User: The target is a bacterial YcfA-like protein.

Target sequence: MKKNEVERLFKKLELKTRSTGHNYGWLTVNEKKILRVHYSHGKGDIPDKIVSKIRGQLKLSLKDFKDLIDCSLNYNNYINILKQKGIID

Starting minibinder: HLSEEELVDAQEREFFGGISERDIEEFRRLSEDDFRNFRRDLRDDFRAAAREYLRTGNERAYREEFRTIARVYREDFEGDLRELRRLQ

All structures and binding outcomes here are computed predictions, not measurements.

Should I worry about what Y73L does to binding?

Expert: Yes, binding is predicted to worsen. In the binder's fourth helix, Tyr73 rests against the target's Trp26 and Arg36. With leucine there is no reliable bound pose, suggesting that those side chains need the tyrosine's broad ring. The starting design remains the baseline.

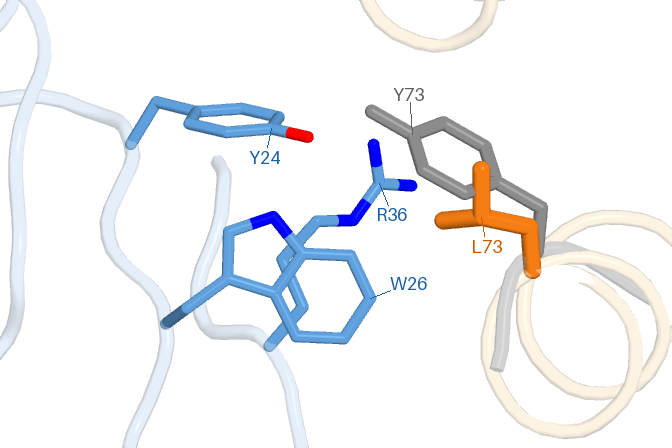
Y73L near target Tyr24, Trp26 and Arg36, with the old side chain gray, the new one orange and target residues blue. Each close-up shows one of several predicted models, with close polar atoms joined by dashes; the description keeps to bonds found in a majority of the models.

User: Is the T68V mutant a stronger binder than the baseline, or a weaker one?

Expert: Neither; it is predicted to bind about equally. Both side chains lie against target Lys33 from helix 4, so the threonine hydroxyl seems dispensable. Thr68 stays.

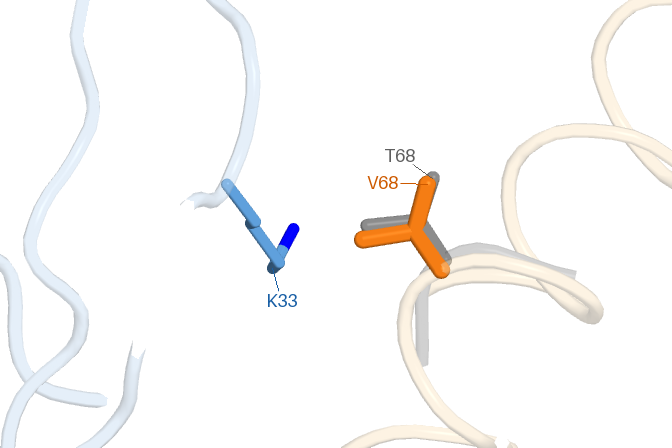
T68V beside target Lys33.

User: Is D80L a favorable edit?

Expert: No, it is predicted to be unfavorable. Asp80 in helix 4 forms a salt bridge with target Lys53. Leucine cannot pair with that charge, which may be why the mutant has no clear placement on the target.

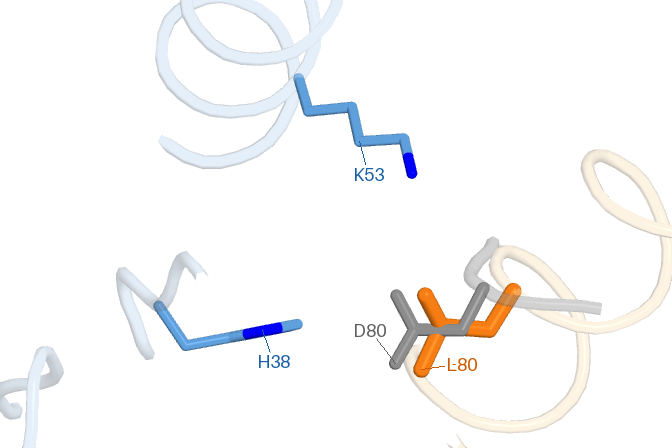
D80L with target His38 and Lys53.

User: Does D76N gain or lose affinity?

Expert: It gains predicted affinity and becomes the baseline. Asp76 in helix 4 makes a salt bridge with target Arg36, whereas asparagine hydrogen-bonds to that arginine and also packs against target His38. A neutral amide of similar size may suit this pair of neighbors better.

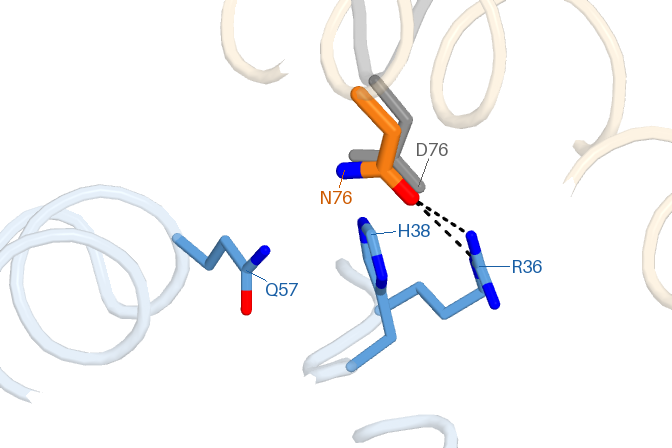
D76N with target Arg36, His38 and Gln57.

User: Is E65D worth synthesizing for tighter binding?

Expert: No, it is expected to bind worse. Glu65 in helix 4 forms a salt bridge with target Lys33, but aspartate, one methylene shorter, holds no lasting contact. Binder Asp41 and Asp44 gain salt bridges to target Arg18, apparently without making up for the lost reach.

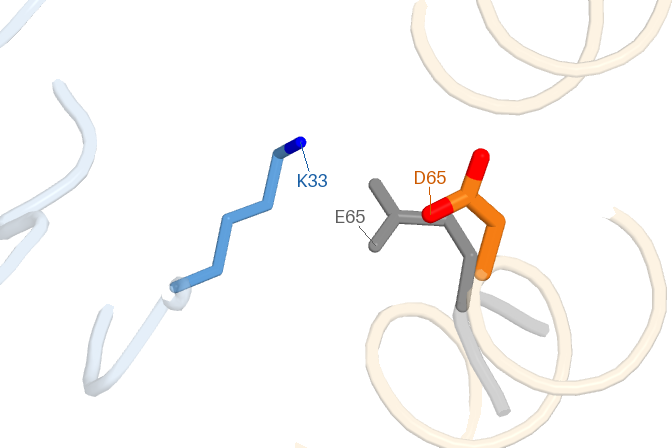
E65D beside target Lys33.

User: Does N76Y make a weaker or stronger partner?

Expert: A far weaker one, by prediction. Asn76 engages target Arg36 and His38, while the tyrosine mutant finds no dependable pose. The ring is probably too bulky for the space the amide fills.

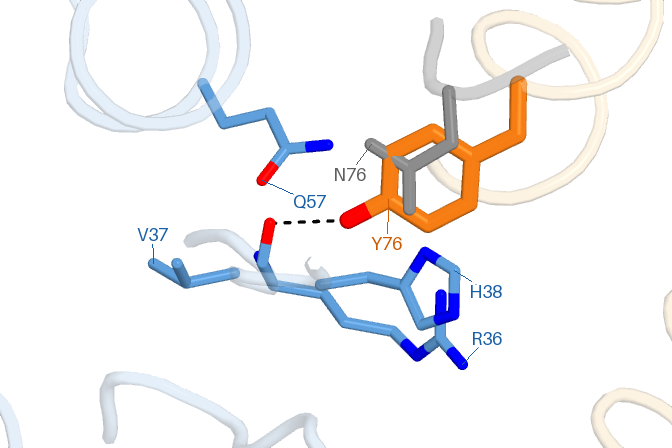
N76Y with target Arg36, Val37, His38 and Gln57.

User: Is D41L any cause for concern?

Expert: Yes, modelled binding worsens. Leucine keeps this helix 3 position against target Tyr24 but gives up the salt bridge to target Arg36. Binder Asp80 also loses the hydrogen bond it makes to target His38 in the baseline. Packing alone seems insufficient here.

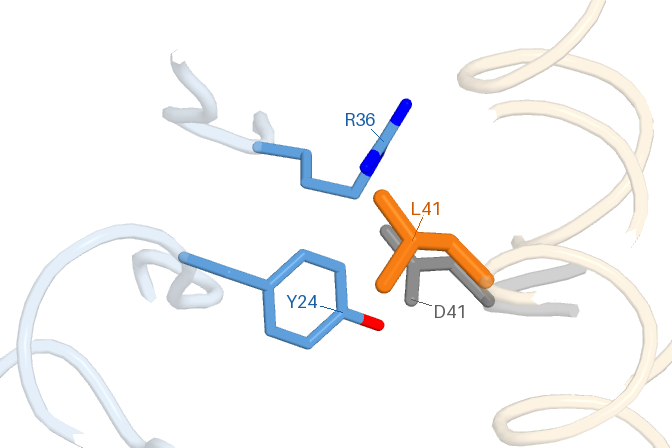
D41L with target Tyr24 and Arg36.

User: Which better describes V72E, stronger or weaker than the baseline?

Expert: Much weaker, in the prediction. Val72 in helix 4 nestles against the target's strand residues Trp26, Leu35 and Arg36. Glutamate leaves the pose uncertain, plausibly because burying a charge against tryptophan and leucine is costly even with an arginine nearby.

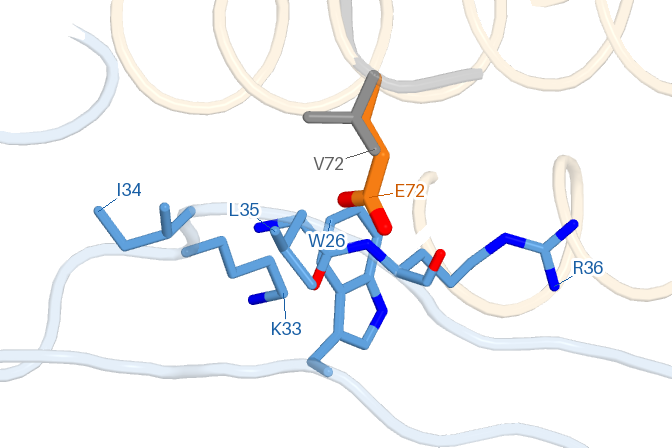
V72E laid onto the baseline's pose, with target Trp26, Lys33, Ile34, Leu35 and Arg36.

User: Could you say whether E64K favors binding?

Expert: It is predicted to be neutral. Neither glutamate nor lysine keeps in touch with the target from this helix 4 position, which likely explains why reversing the charge matters little. Glu64 stays.

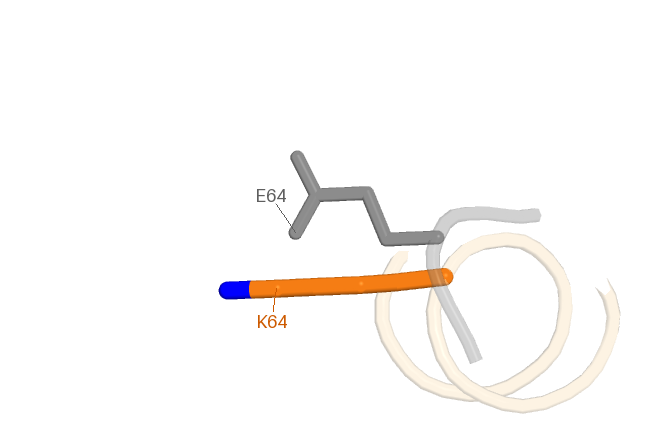
E64K, with no target residue close enough to draw.

User: Does the R71F mutant gain or lose affinity?

Expert: Neither; computed affinity is about the same. Arg71 in helix 4 only grazes target Lys33 and Ile34, and phenylalanine finds no regular partner. The edit is not kept.

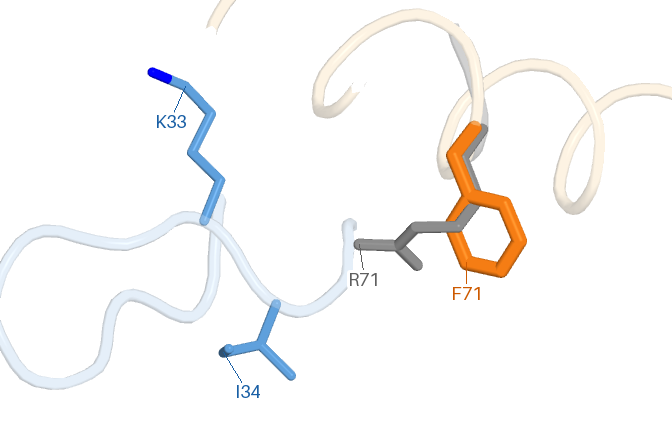
R71F with target Lys33 and Ile34.

User: If I want tighter binding, is N76W worth making?

Expert: No, it is predicted to bind far worse. Tryptophan replaces the amide that meets target Arg36 and His38, and no convincing complex emerges. Together with the tyrosine result, this suggests little room at position 76.

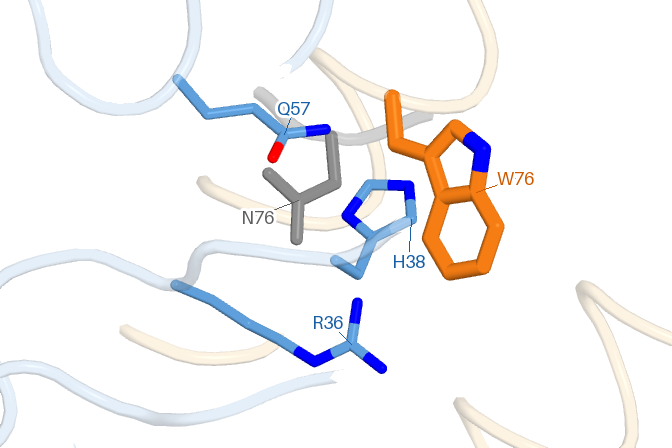
N76W with target Arg36, His38 and Gln57.

User: Is D44N a weaker or stronger partner for the target?

Expert: Neither, according to the prediction. Asp44 in helix 3 brushes target Arg18, and asparagine packs against it. That closer contact brings no evident benefit, so the baseline is unchanged.

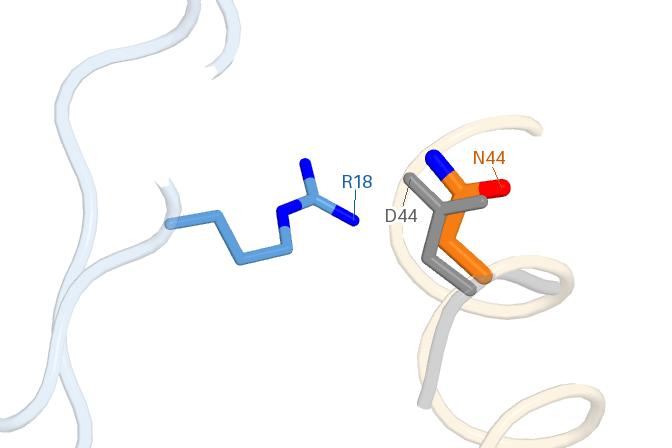
D44N beside target Arg18.

User: Should I be concerned about R86D?

Expert: No, it is expected to leave binding alone. Near the end of helix 4, both residues make only glancing contact with target Lys49, probably too little for a complementary charge to help. Arg86 stays.

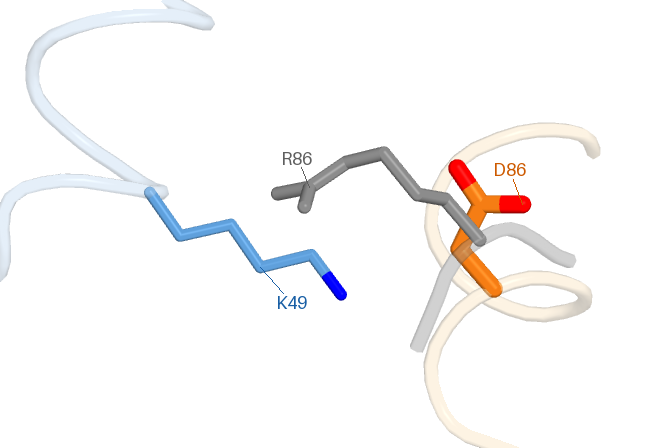
R86D beside target Lys49.

User: Is D80A stronger or weaker than the baseline?

Expert: Far weaker, as modelled. Asp80 hydrogen-bonds to target His38 and pairs with target Lys53. Alanine can do neither, and its pose is unresolved. Since the larger leucine also fares worse, losing the carboxylate is the likely common cause.

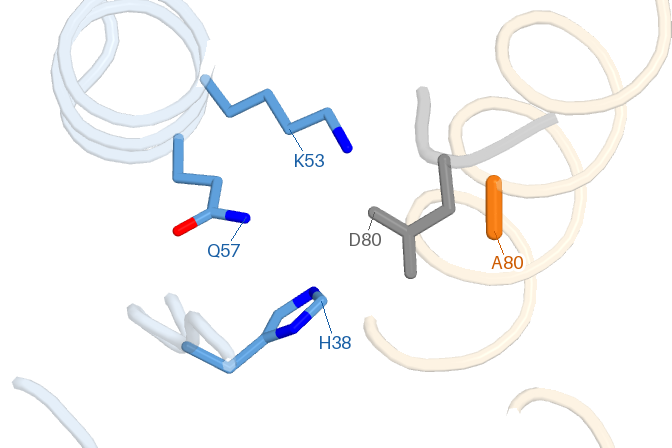
D80A with target His38, Lys53 and Gln57.

User: Would Y73S be favorable for binding?

Expert: No, the prediction is strongly unfavorable. Serine hydrogen-bonds to target Arg36 but loses tyrosine's packing on that residue and target Trp26. Binder Asp41 loses its salt bridge to Arg36, and binder Asn76 and Asp80 lose their hydrogen bonds to target Arg36 and His38, respectively.

New contacts join binder Asn37, Asp41 and Asp45 to target Ser40, His38 and Arg36, in that order, but do not compensate. The tyrosine may hold Arg36 in place for the surrounding network.

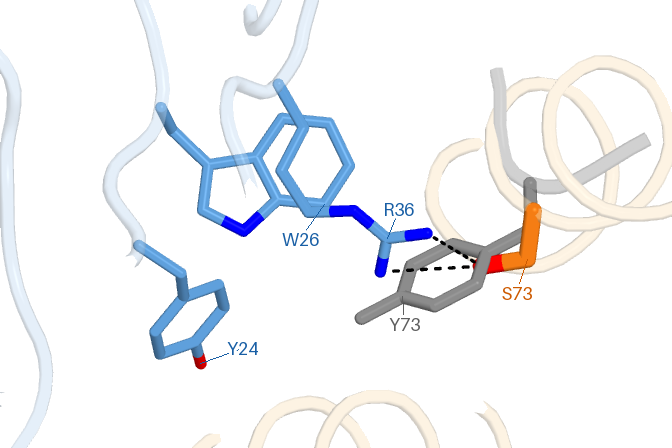
Y73S with target Tyr24, Trp26 and Arg36.

User: Is affinity gained or lost with Y73H?

Expert: Predicted affinity drops sharply. Histidine is aromatic, yet yields no trustworthy pose where tyrosine lies against target Trp26 and Arg36. Like leucine and serine, it may be too small to cover both.

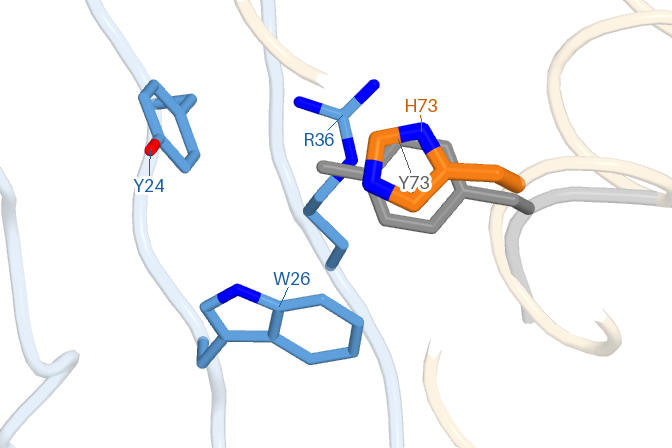
Y73H with target Tyr24, Trp26 and Arg36.

User: Is D44W worth synthesizing for tighter binding?

Expert: Likely yes: predicted binding improves, and it joins D76N in the baseline. Tryptophan lies against target Arg18, which aspartate only skims, and that arginine's salt bridge moves from binder Asp45 to Asp41. Asparagine also packs here without a gain, so the benefit may come from the broad indole, perhaps through a cation–π interaction.

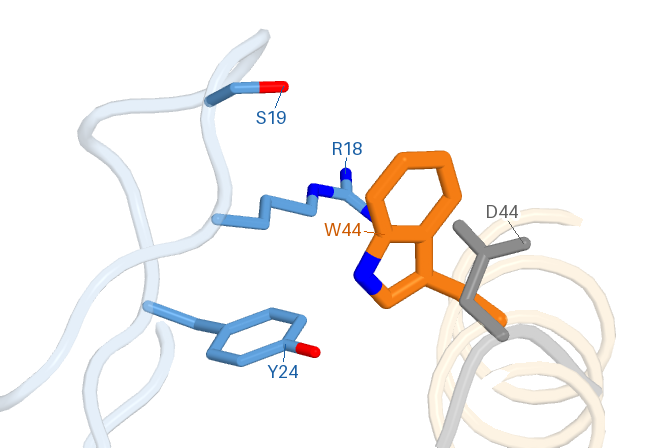
D44W with target Arg18, Ser19 and Tyr24.

User: Does D33R make the binder a weaker or stronger partner?

Expert: Apparently neither, by prediction. This helix 3 position has no persistent target contact as aspartate or arginine, and the edit is not carried forward.

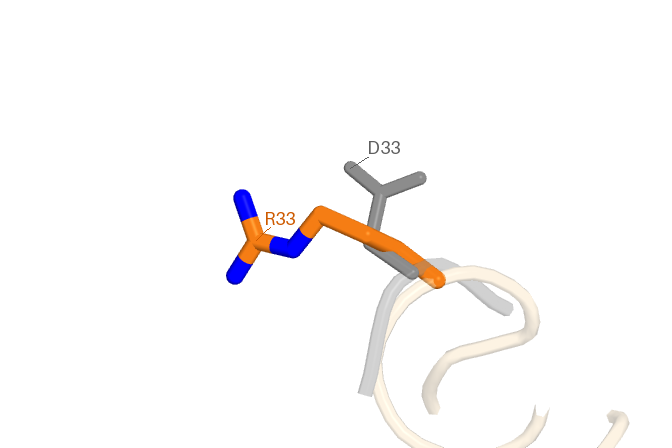
D33R, with no target residue close enough to draw.

User: Should I worry about what E83F does to binding?

Expert: No, it is predicted to enhance binding, and it enters the baseline. Glu83 in helix 4 hardly reaches target Lys49, whereas phenylalanine settles against Lys49, Ile50 and Lys53 on a target helix. Despite the positive charges, the isoleucine and the lysines' hydrocarbon stems seem to offer a nonpolar surface that suits a ring.

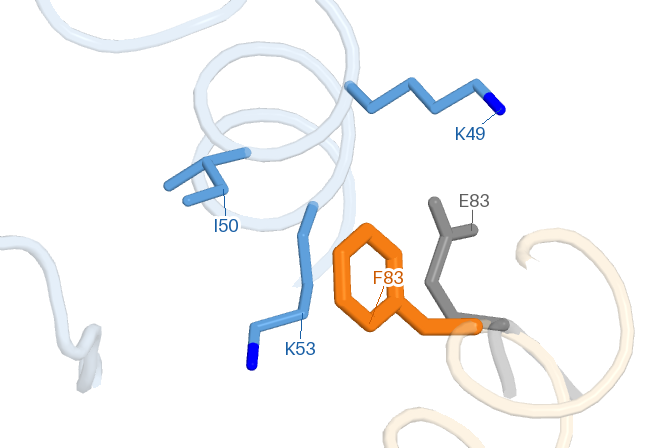
E83F with target Lys49, Ile50 and Lys53.

User: Which design ranks best overall?

Expert: The D44W+D76N+E83F mutant, which is predicted to bind far better than the start and has a confidently modelled interface.

Its sequence: HLSEEELVDAQEREFFGGISERDIEEFRRLSEDDFRNFRRDLRWDFRAAAREYLRTGNERAYREEFRTIARVYRENFEGDLRFLRRLQ

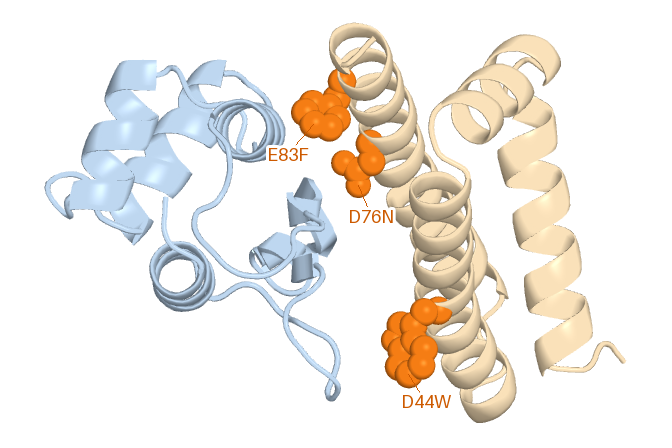
The whole final complex, target pale blue and binder pale orange, with the side chains changed by D44W+D76N+E83F as orange spheres.

User: What does this target want from a binder?

Expert: The predictions favor a packed center ringed by polar contacts, supplied by binder helices 3 and 4. At the center, nonpolar Val72 and aromatic Tyr73 cover target Trp26 and Arg36, beside a compact, neutral amide at binder position 76.

Around these, the predictions favor keeping the binder's acids: Asp41 for target Arg18 and Arg36, the longer Glu65 for target Lys33, and Asp80 for target His38 and Lys53. Binder Asp45 hydrogen-bonds to target Tyr24 and Trp26, though no mutant tests its importance. Aromatic rings help where they can lie against basic side chains, with Trp44 on target Arg18 and Phe83 on target Lys49, Ile50 and Lys53.

The predictions disfavor a smaller residue at binder position 73, an acid at 72, bulky rings at 76, a shorter acid at 65, and nonpolar replacements at 41 or 80. Reversing charges with little or no target contact, as at 33, 64 and 86, is expected to make little difference.